# Substitutions in a minibinder against a DUF7674 domain-containing protein

The starting design was a 73-residue minibinder with three helices, modelled against a DUF7674 domain-containing protein from Hymenobacteraceae. All structures and changes in binding described here came from computation, not experiment.

Target sequence: MIQHHEISKELSQEFPDLAPEISLEENKRNLHRQLACFASYTNRFIDAVNLDGARRCFREANKLLQEGDQQVRHALQVSYLYALHLYNGDNSLQWRLLMGPALVRCSQQMTHNMLP

Starting binder sequence: VSPDFMPFLVARLRERVRAAERRAAASGSPVDRRLVRRIRRKFGELQRAHRRGDRRALERLALQMLALMAQIN

Folding the sequences together gives this model.
Amino acid sequence: MIQHHEISKELSQEFPDLAPEISLEENKRNLHRQLACFASYTNRFIDAVNLDGARRCFREANKLLQEGDQQVRHALQVSYLYALHLYNGDNSLQWRLLMGPALVRCSQQMTHNMLP
Amino acid sequence: VSPDFMPFLVARLRERVRAAERRAAASGSPVDRRLVRRIRRKFGELQRAHRRGDRRALERLALQMLALMAQIN
Repeated sequence: MIQHHEISKELSQEFPDLAPEISLEENKRNLHRQLACFASYTNRFIDAVNLDGARRCFREANKLLQEGDQQVRHALQVSYLYALHLYNGDNSLQWRLLMGPALVRCSQQMTHNMLP
Repeated sequence: VSPDFMPFLVARLRERVRAAERRAAASGSPVDRRLVRRIRRKFGELQRAHRRGDRRALERLALQMLALMAQIN
């Protein structure tokens, strides 16, 4: 199980070019900000229609969903999935297919998290 | 989200913006102040989407606001 305090290390190892941003003092002790950095990183691939880059990011997101502790899974939903540019342009089905069923199901629970 | 819930969603988000503003003021953090400015900007966009009946934009902006709010200490 990946602990919430291990996320900066996990993401830095998988994506070395993301490491400087996650390691900023303002981010390095805040799980939600670390996952927001990962969302911003993923969005650069989505906005560029870079399927290989986005696929790598979604693979890691699926790993965090399956292996993360409860705090990691909650922050992945709120600070990663809610921040993704999945609905820009005509490619929204393409991104959902690339995400896979588990991430899609998790993102579909967004309405429940916004409601009382 | 049903059309009947949209006015309640906007009201709920307004209260969350107020809460975020209070937390950022209490902390004094420049990061939190920048986040609050972004949240307020998106709330303005959300209110405009609501007025024009653009439900997809309203839901999208609501999720983006929640993502920003989660980053405030």

The binder's third helix made the broadest contact. Its Arg60, Leu63, Leu66 and Ala67 lay on a largely hydrophobic surface formed by target Tyr82, Ala83, Tyr87, Met110 and Met114, while Ala70, Gln71 and the terminal Asn73 met the target between Asn30 and Ala36. The second helix faced target Glu26 and Arg33, and the first rested against target Leu115 and Pro116. Each step introduced one substitution into the best design so far, called the parent, and was compared with it.

Step 1. Binder aspartate 4, in the first helix and without a stable target contact, was changed to histidine. The variant ranked better and became the parent. His4 formed no lasting contact either, but neighbouring Phe5 now lay against target Pro116. Removing the negative charge may have adjusted how the start of this helix sat, although no direct interaction explained the gain.

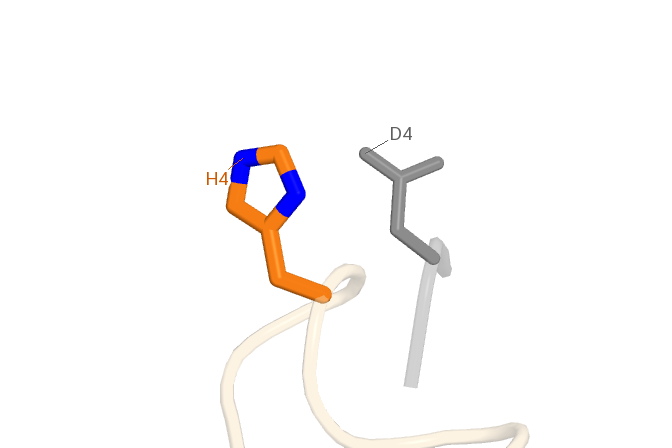
Aspartate 4 to histidine, with the old side chain gray and the new one orange; target residues, blue in other close-ups, are too distant to be drawn. Only one of the repeated predictions is pictured each time, with dashes for its possible hydrogen bonds; only those that persist from model to model count as bonds in the text.

Step 2. Glutamine 71, near the end of the binder's third helix, rested against target Arg33 and Ala36 and hydrogen-bonded to Arg33 through its backbone. Changing it to methionine was predicted to weaken binding greatly, and the parent was kept. The variant could not be placed reliably on the target. Methionine is similar in length but lacks the amide, which suggested that polarity mattered beside the charged Arg33.

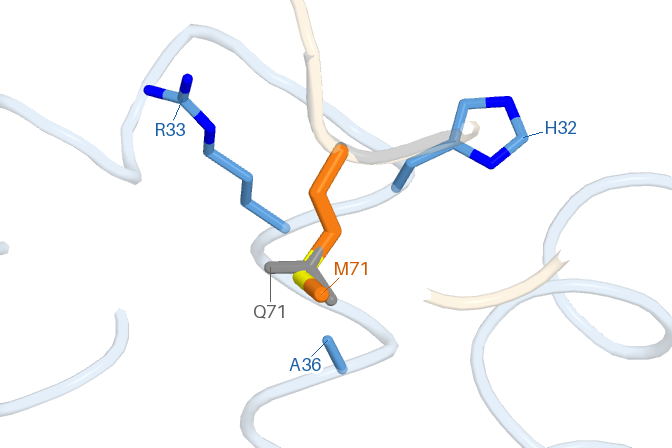
Glutamine 71 to methionine, with target His32, Arg33 and Ala36.

Step 3. In the binder's second helix, aspartate 32 was changed to glutamine; the aspartate had formed a salt bridge with target Arg33. The modelled interface deteriorated sharply, and the substitution was dropped. No dependable binding geometry emerged. A neutral amide can accept a hydrogen bond from arginine but cannot balance its charge, so loss of the salt bridge was the likely cause.

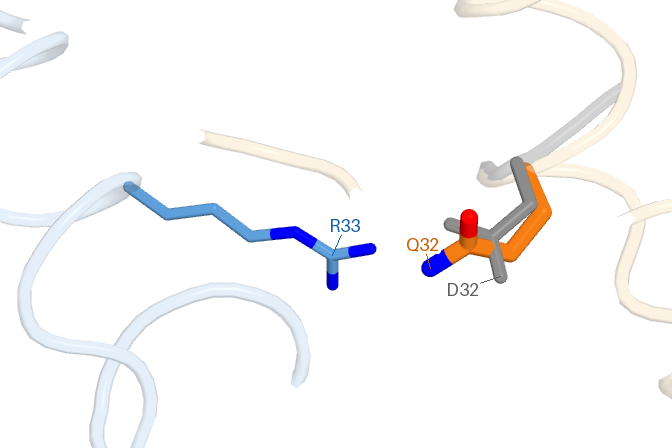
Aspartate 32 to glutamine, overlaid on the parent's pose, with target Arg33.

Step 4. Binder glutamine 71, still lying against target Arg33 and Ala36, was next changed to alanine. This variant ranked far worse and was set aside, with its position on the target uncertain. A backbone hydrogen bond does not in principle require glutamine, so the side chain probably mattered in its own right. Together with the methionine result, this pointed to a need for both reach and a polar tip.

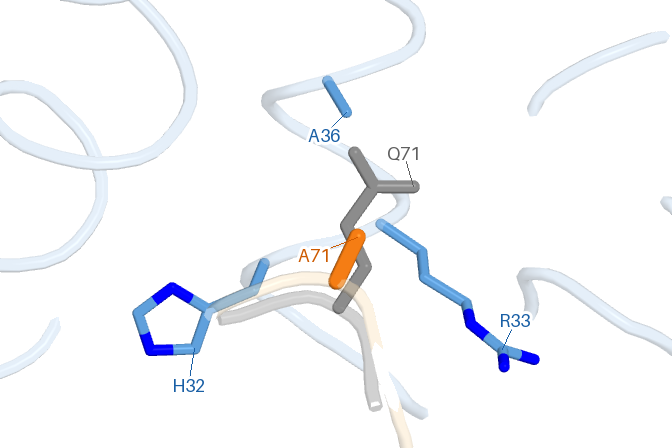
Glutamine 71 to alanine, with target His32, Arg33 and Ala36.

Step 5. The binder's last residue, asparagine 73, which hydrogen-bonded to target Asn30, was changed to tryptophan. By the model, the variant was much less likely to bind, and it was not retained. The complex was too uncertain for new contacts to be assigned. The bulky indole was presumably unable to reproduce the pairing between the small amide side chains.

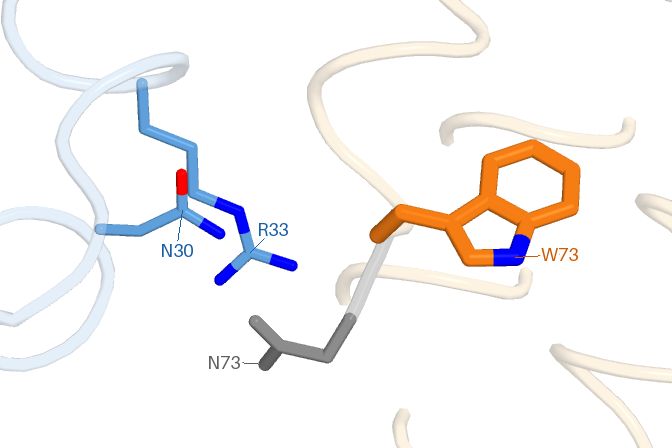
Asparagine 73 to tryptophan, with target Asn30 and Arg33.

Step 6. Arginine 12, in the binder's first helix, was changed to serine. In the parent it hydrogen-bonded to the backbone of target Asn113 and lay against Met114. The substitution was predicted to be damaging and was not carried forward. The model settled on no clear arrangement, but serine was probably too short to replace either arginine's polar tip or its hydrocarbon stem at the target's C-terminal segment.

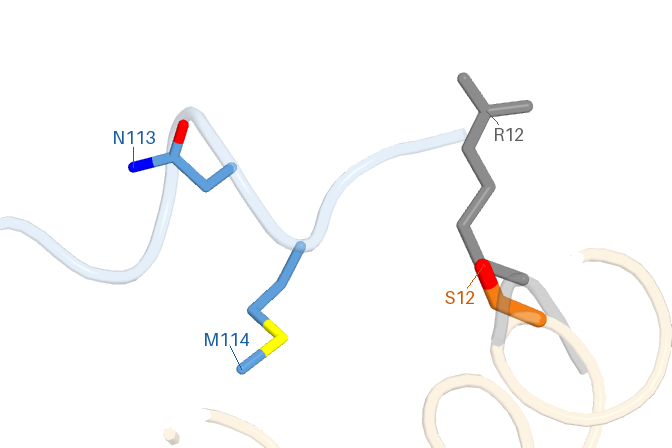
Arginine 12 to serine, with target Asn113 and Met114.

Step 7. Leucine 63 of the binder's third helix, in contact with target Tyr82 and Met110, was changed to isoleucine. The result ranked worse, leaving the parent in place, and its placement on the target was unreliable. Since these side chains share their size and hydrophobic character, shape was the likelier explanation: isoleucine branches next to the backbone and may have reached the target surface less effectively.

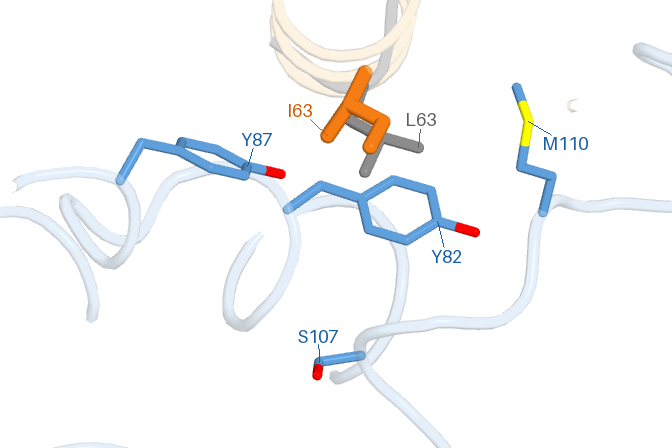
Leucine 63 to isoleucine, with target Tyr82, Tyr87, Ser107 and Met110.

Step 8. Binder valine 31, in the second helix, sat against target Glu26 and Arg33. When it was changed to glutamine, predicted binding weakened markedly, so valine stayed. No trustworthy structure of the complex was obtained. The compact valine may have fitted against the nonpolar stems of those charged side chains in a way that a longer, flexible, polar residue could not.

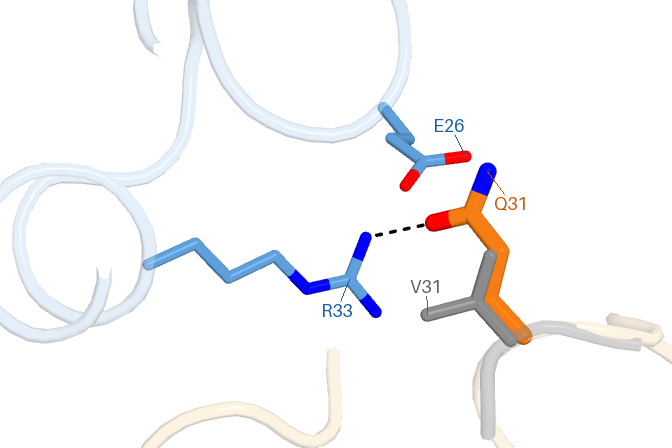
Valine 31 to glutamine, with target Glu26 and Arg33.

Step 9. Serine 29, in the loop before the binder's second helix, had no persistent target contact and was changed to aspartate. The modelled interface improved greatly, and this design, which also carried His4, became the parent. Asp29 formed a salt bridge with target Arg33, already the partner of binder Asp32. Elsewhere, binder Arg16 gained a hydrogen bond to the backbone of target Asn113, and the backbone of binder Gln71 bonded to target Asn30, while binder Phe5 lost contact with Pro116. Additional negative charge beside Arg33 probably anchored this side of the interface more firmly.

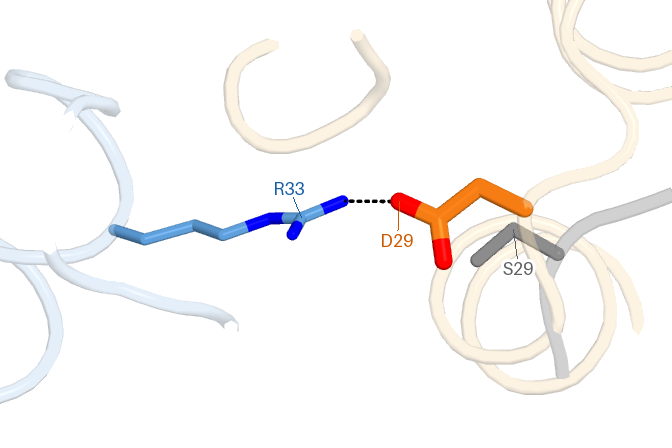
Serine 29 to aspartate, with target Arg33.

Step 10. In the new parent, binder asparagine 73 still hydrogen-bonded to target Asn30, and it was changed to tyrosine. The variant ranked far worse and was discarded. Tyr73 leaned on target Asn30 and Arg33, but the hydrogen bond was gone. As with tryptophan, an aromatic ring appeared to be a poor exchange for a small, well-placed polar group.

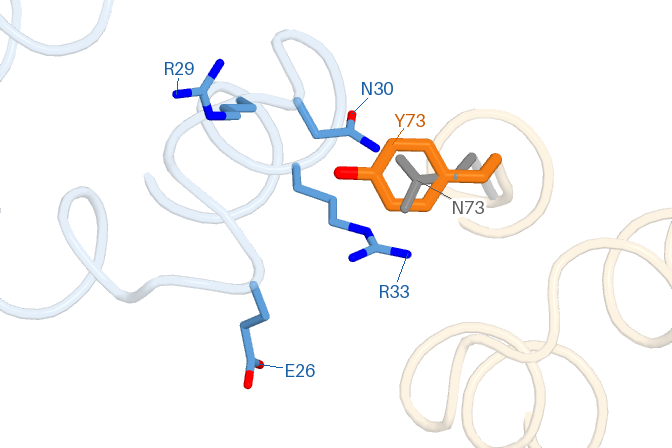
Asparagine 73 to tyrosine, with target Glu26, Arg29, Asn30 and Arg33.

Step 11. Alanine 67, which faced target Ala83 from the binder's third helix, was changed to tyrosine. This was predicted to be highly damaging, and alanine was retained. The ring touched target Ser79, Tyr82 and Ala83, and the binder shifted. Binder Leu9 and Leu63 gained contacts with target Leu115 and Met114, respectively, but binder Phe5 parted from Leu115, Glu59 from Met110, and Arg16 from the Asn113 backbone. The helices probably approached too closely here to admit a large side chain without disturbing the rest of the interface.

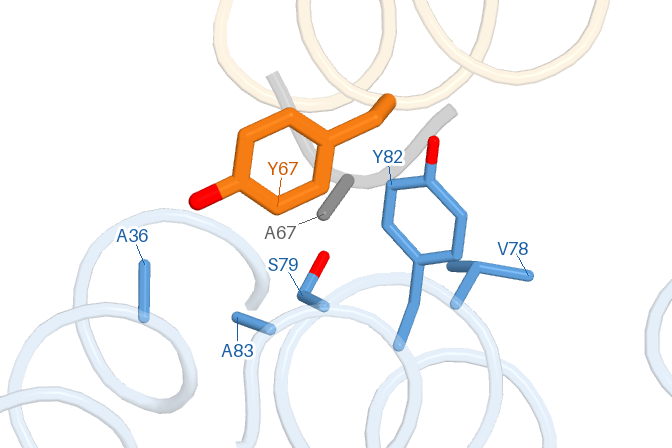
Alanine 67 to tyrosine, with target Ala36, Val78, Ser79, Tyr82 and Ala83.

Step 12. Binder leucine 63, lying on target Tyr82 and Met110, was changed to arginine. The substitution was predicted to strengthen binding and joined His4 and Asp29 in the parent. Arg63 preserved the leucine's contacts, extended to target Gln108, and hydrogen-bonded to the backbone of Ser107 and Gln108. Binder Phe5 regained target Pro116, whereas binder Arg16, Glu59 and Ala67 lost their respective contacts with Asn113, Met110 and Ala83. Arginine's long stem apparently stood in for leucine, while its guanidinium group reached backbone carbonyls at the end of a target helix, where positive charge is often welcome.

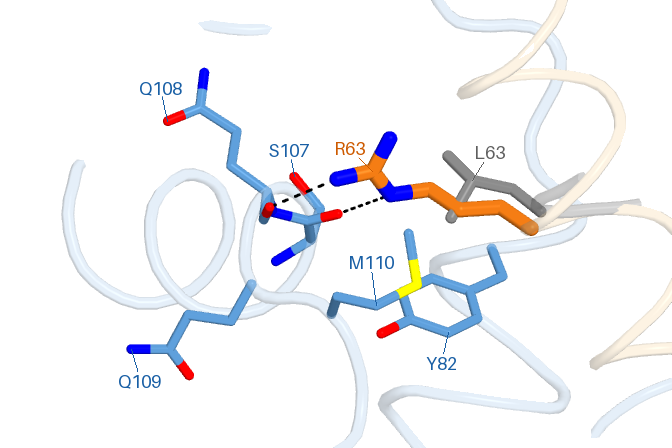
Leucine 63 to arginine, with target Tyr82, Ser107, Gln108, Gln109 and Met110.

Step 13. Leucine 35 in the binder's second helix only grazed target Arg33 and was changed to lysine. The model judged the variant far less likely to bind, and the parent was unchanged. Lys35 was similarly peripheral, and binder Arg12 even gained a hydrogen bond to the backbone of target Met114, while binder Gln71 met target His32. The contacts therefore did not explain the result. A positive charge near Arg33, or poorer packing within the binder, may have been responsible.

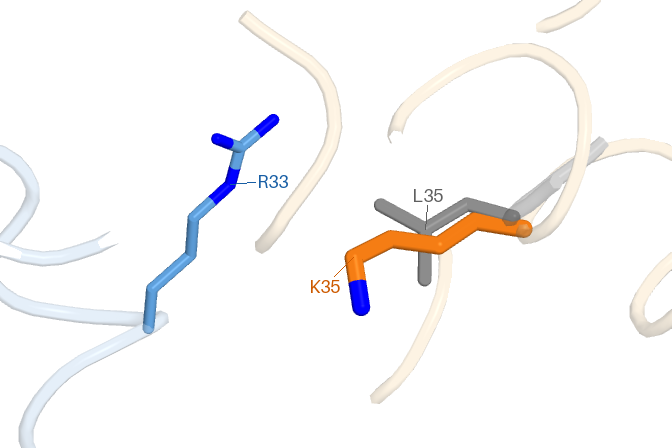
Leucine 35 to lysine, with target Arg33.

Step 14. Leucine 66, which nestled against target Tyr82 and Met114 from the binder's third helix, was changed to arginine. The modelled interface deteriorated, and leucine was kept. Arg66 touched target Val78 and Tyr82 and hydrogen-bonded to Thr111, but neither it nor binder Arg12 now lay against Met114. The new polar contact seemingly did not compensate for the lost hydrophobic packing around that methionine.

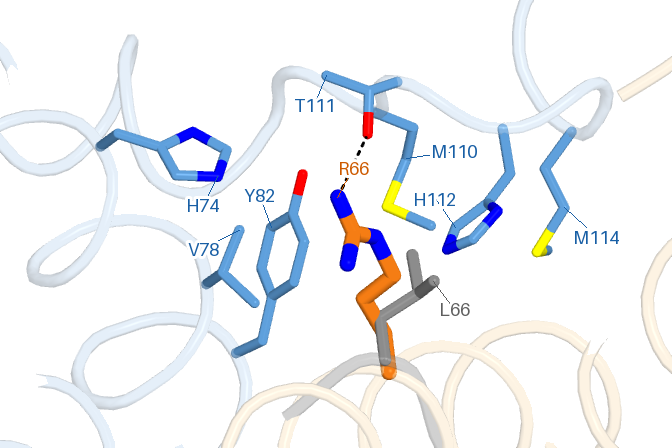
Leucine 66 to arginine, with target residues including Val78, Tyr82, Thr111 and Met114.

Step 15. Binder arginine 63 was changed to threonine. The arginine had contacted target Tyr82, Gln108 and Met110 and bonded to the backbone of Ser107 and Gln108. The variant ranked far worse and was not adopted. Thr63 touched only Tyr82. Short and, like isoleucine, branched next to the backbone, threonine most likely could not span the distance to the other partners.

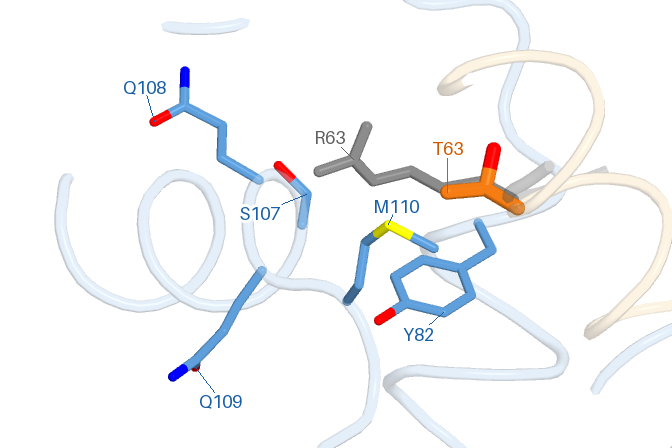
Arginine 63 to threonine, with target Tyr82, Ser107, Gln108, Gln109 and Met110.

Step 16. Binder arginine 63, with the same packing and hydrogen bonds, was changed to glutamate. Binding was predicted to weaken severely, so arginine remained. The variant had no well-defined position on the target. Glutamate cannot normally donate hydrogen bonds to backbone carbonyls, and its negative charge was probably unsuited both to those oxygens and to the nonpolar surface of target Tyr82 and Met110.

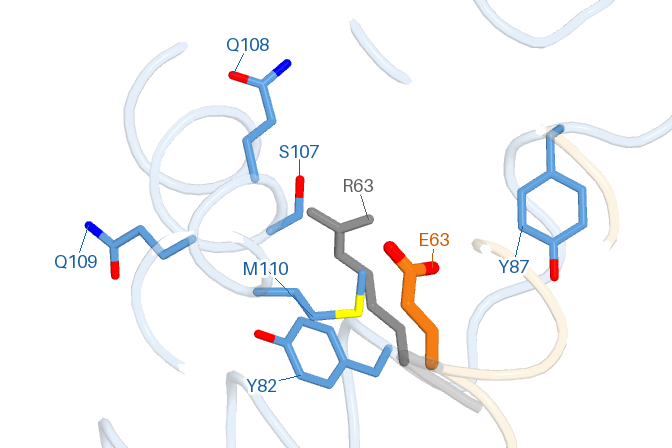
Arginine 63 to glutamate, with target Tyr82, Tyr87, Ser107, Gln108, Gln109 and Met110.

The best design overall came from step 12 and combined aspartate 4 to histidine, serine 29 to aspartate and leucine 63 to arginine. It ranked far better than the starting design, and its interface was predicted with confidence.

Final binder sequence: VSPHFMPFLVARLRERVRAAERRAAASGDPVDRRLVRRIRRKFGELQRAHRRGDRRALERLARQMLALMAQIN

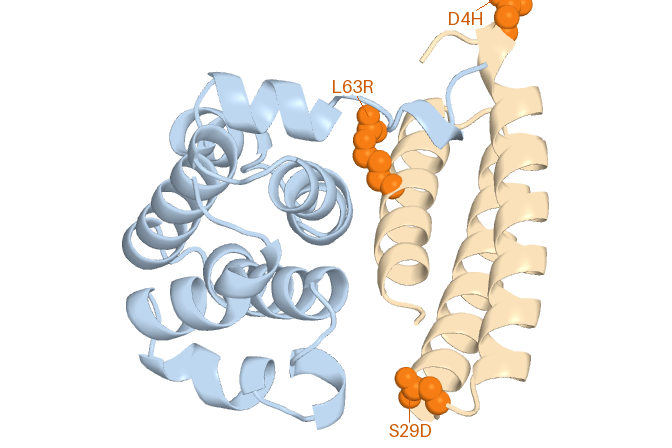
The whole final complex, with the target pale blue, the binder pale orange and the side chains that differ from the start as orange spheres.

Around target Arg33, the predictions favored acidic side chains at binder positions 29 and 32, a compact hydrophobic valine at 31, and the polar amides of Gln71 and Asn73, with the latter bonding to target Asn30. Around target Tyr82 and Met110, they favored arginine at binder position 63, whose stem supplied packing and whose tip reached the target backbone, together with hydrophobic Leu66 and small Ala67. The target's C-terminal residues were covered by binder Phe5, Leu9 and Leu13, which were not varied, and by the long side chain of Arg12. Histidine was preferred to aspartate at binder position 4 despite having no steady contact.

The predictions argued against neutralizing binder Asp32, lysine at 35, glutamine at 31, methionine or alanine at 71, and aromatic bulk at 67 or 73. They also disfavored shortening Arg12, placing an acidic or beta-branched residue at 63, and trading the hydrophobic packing at 66 for a hydrogen bond.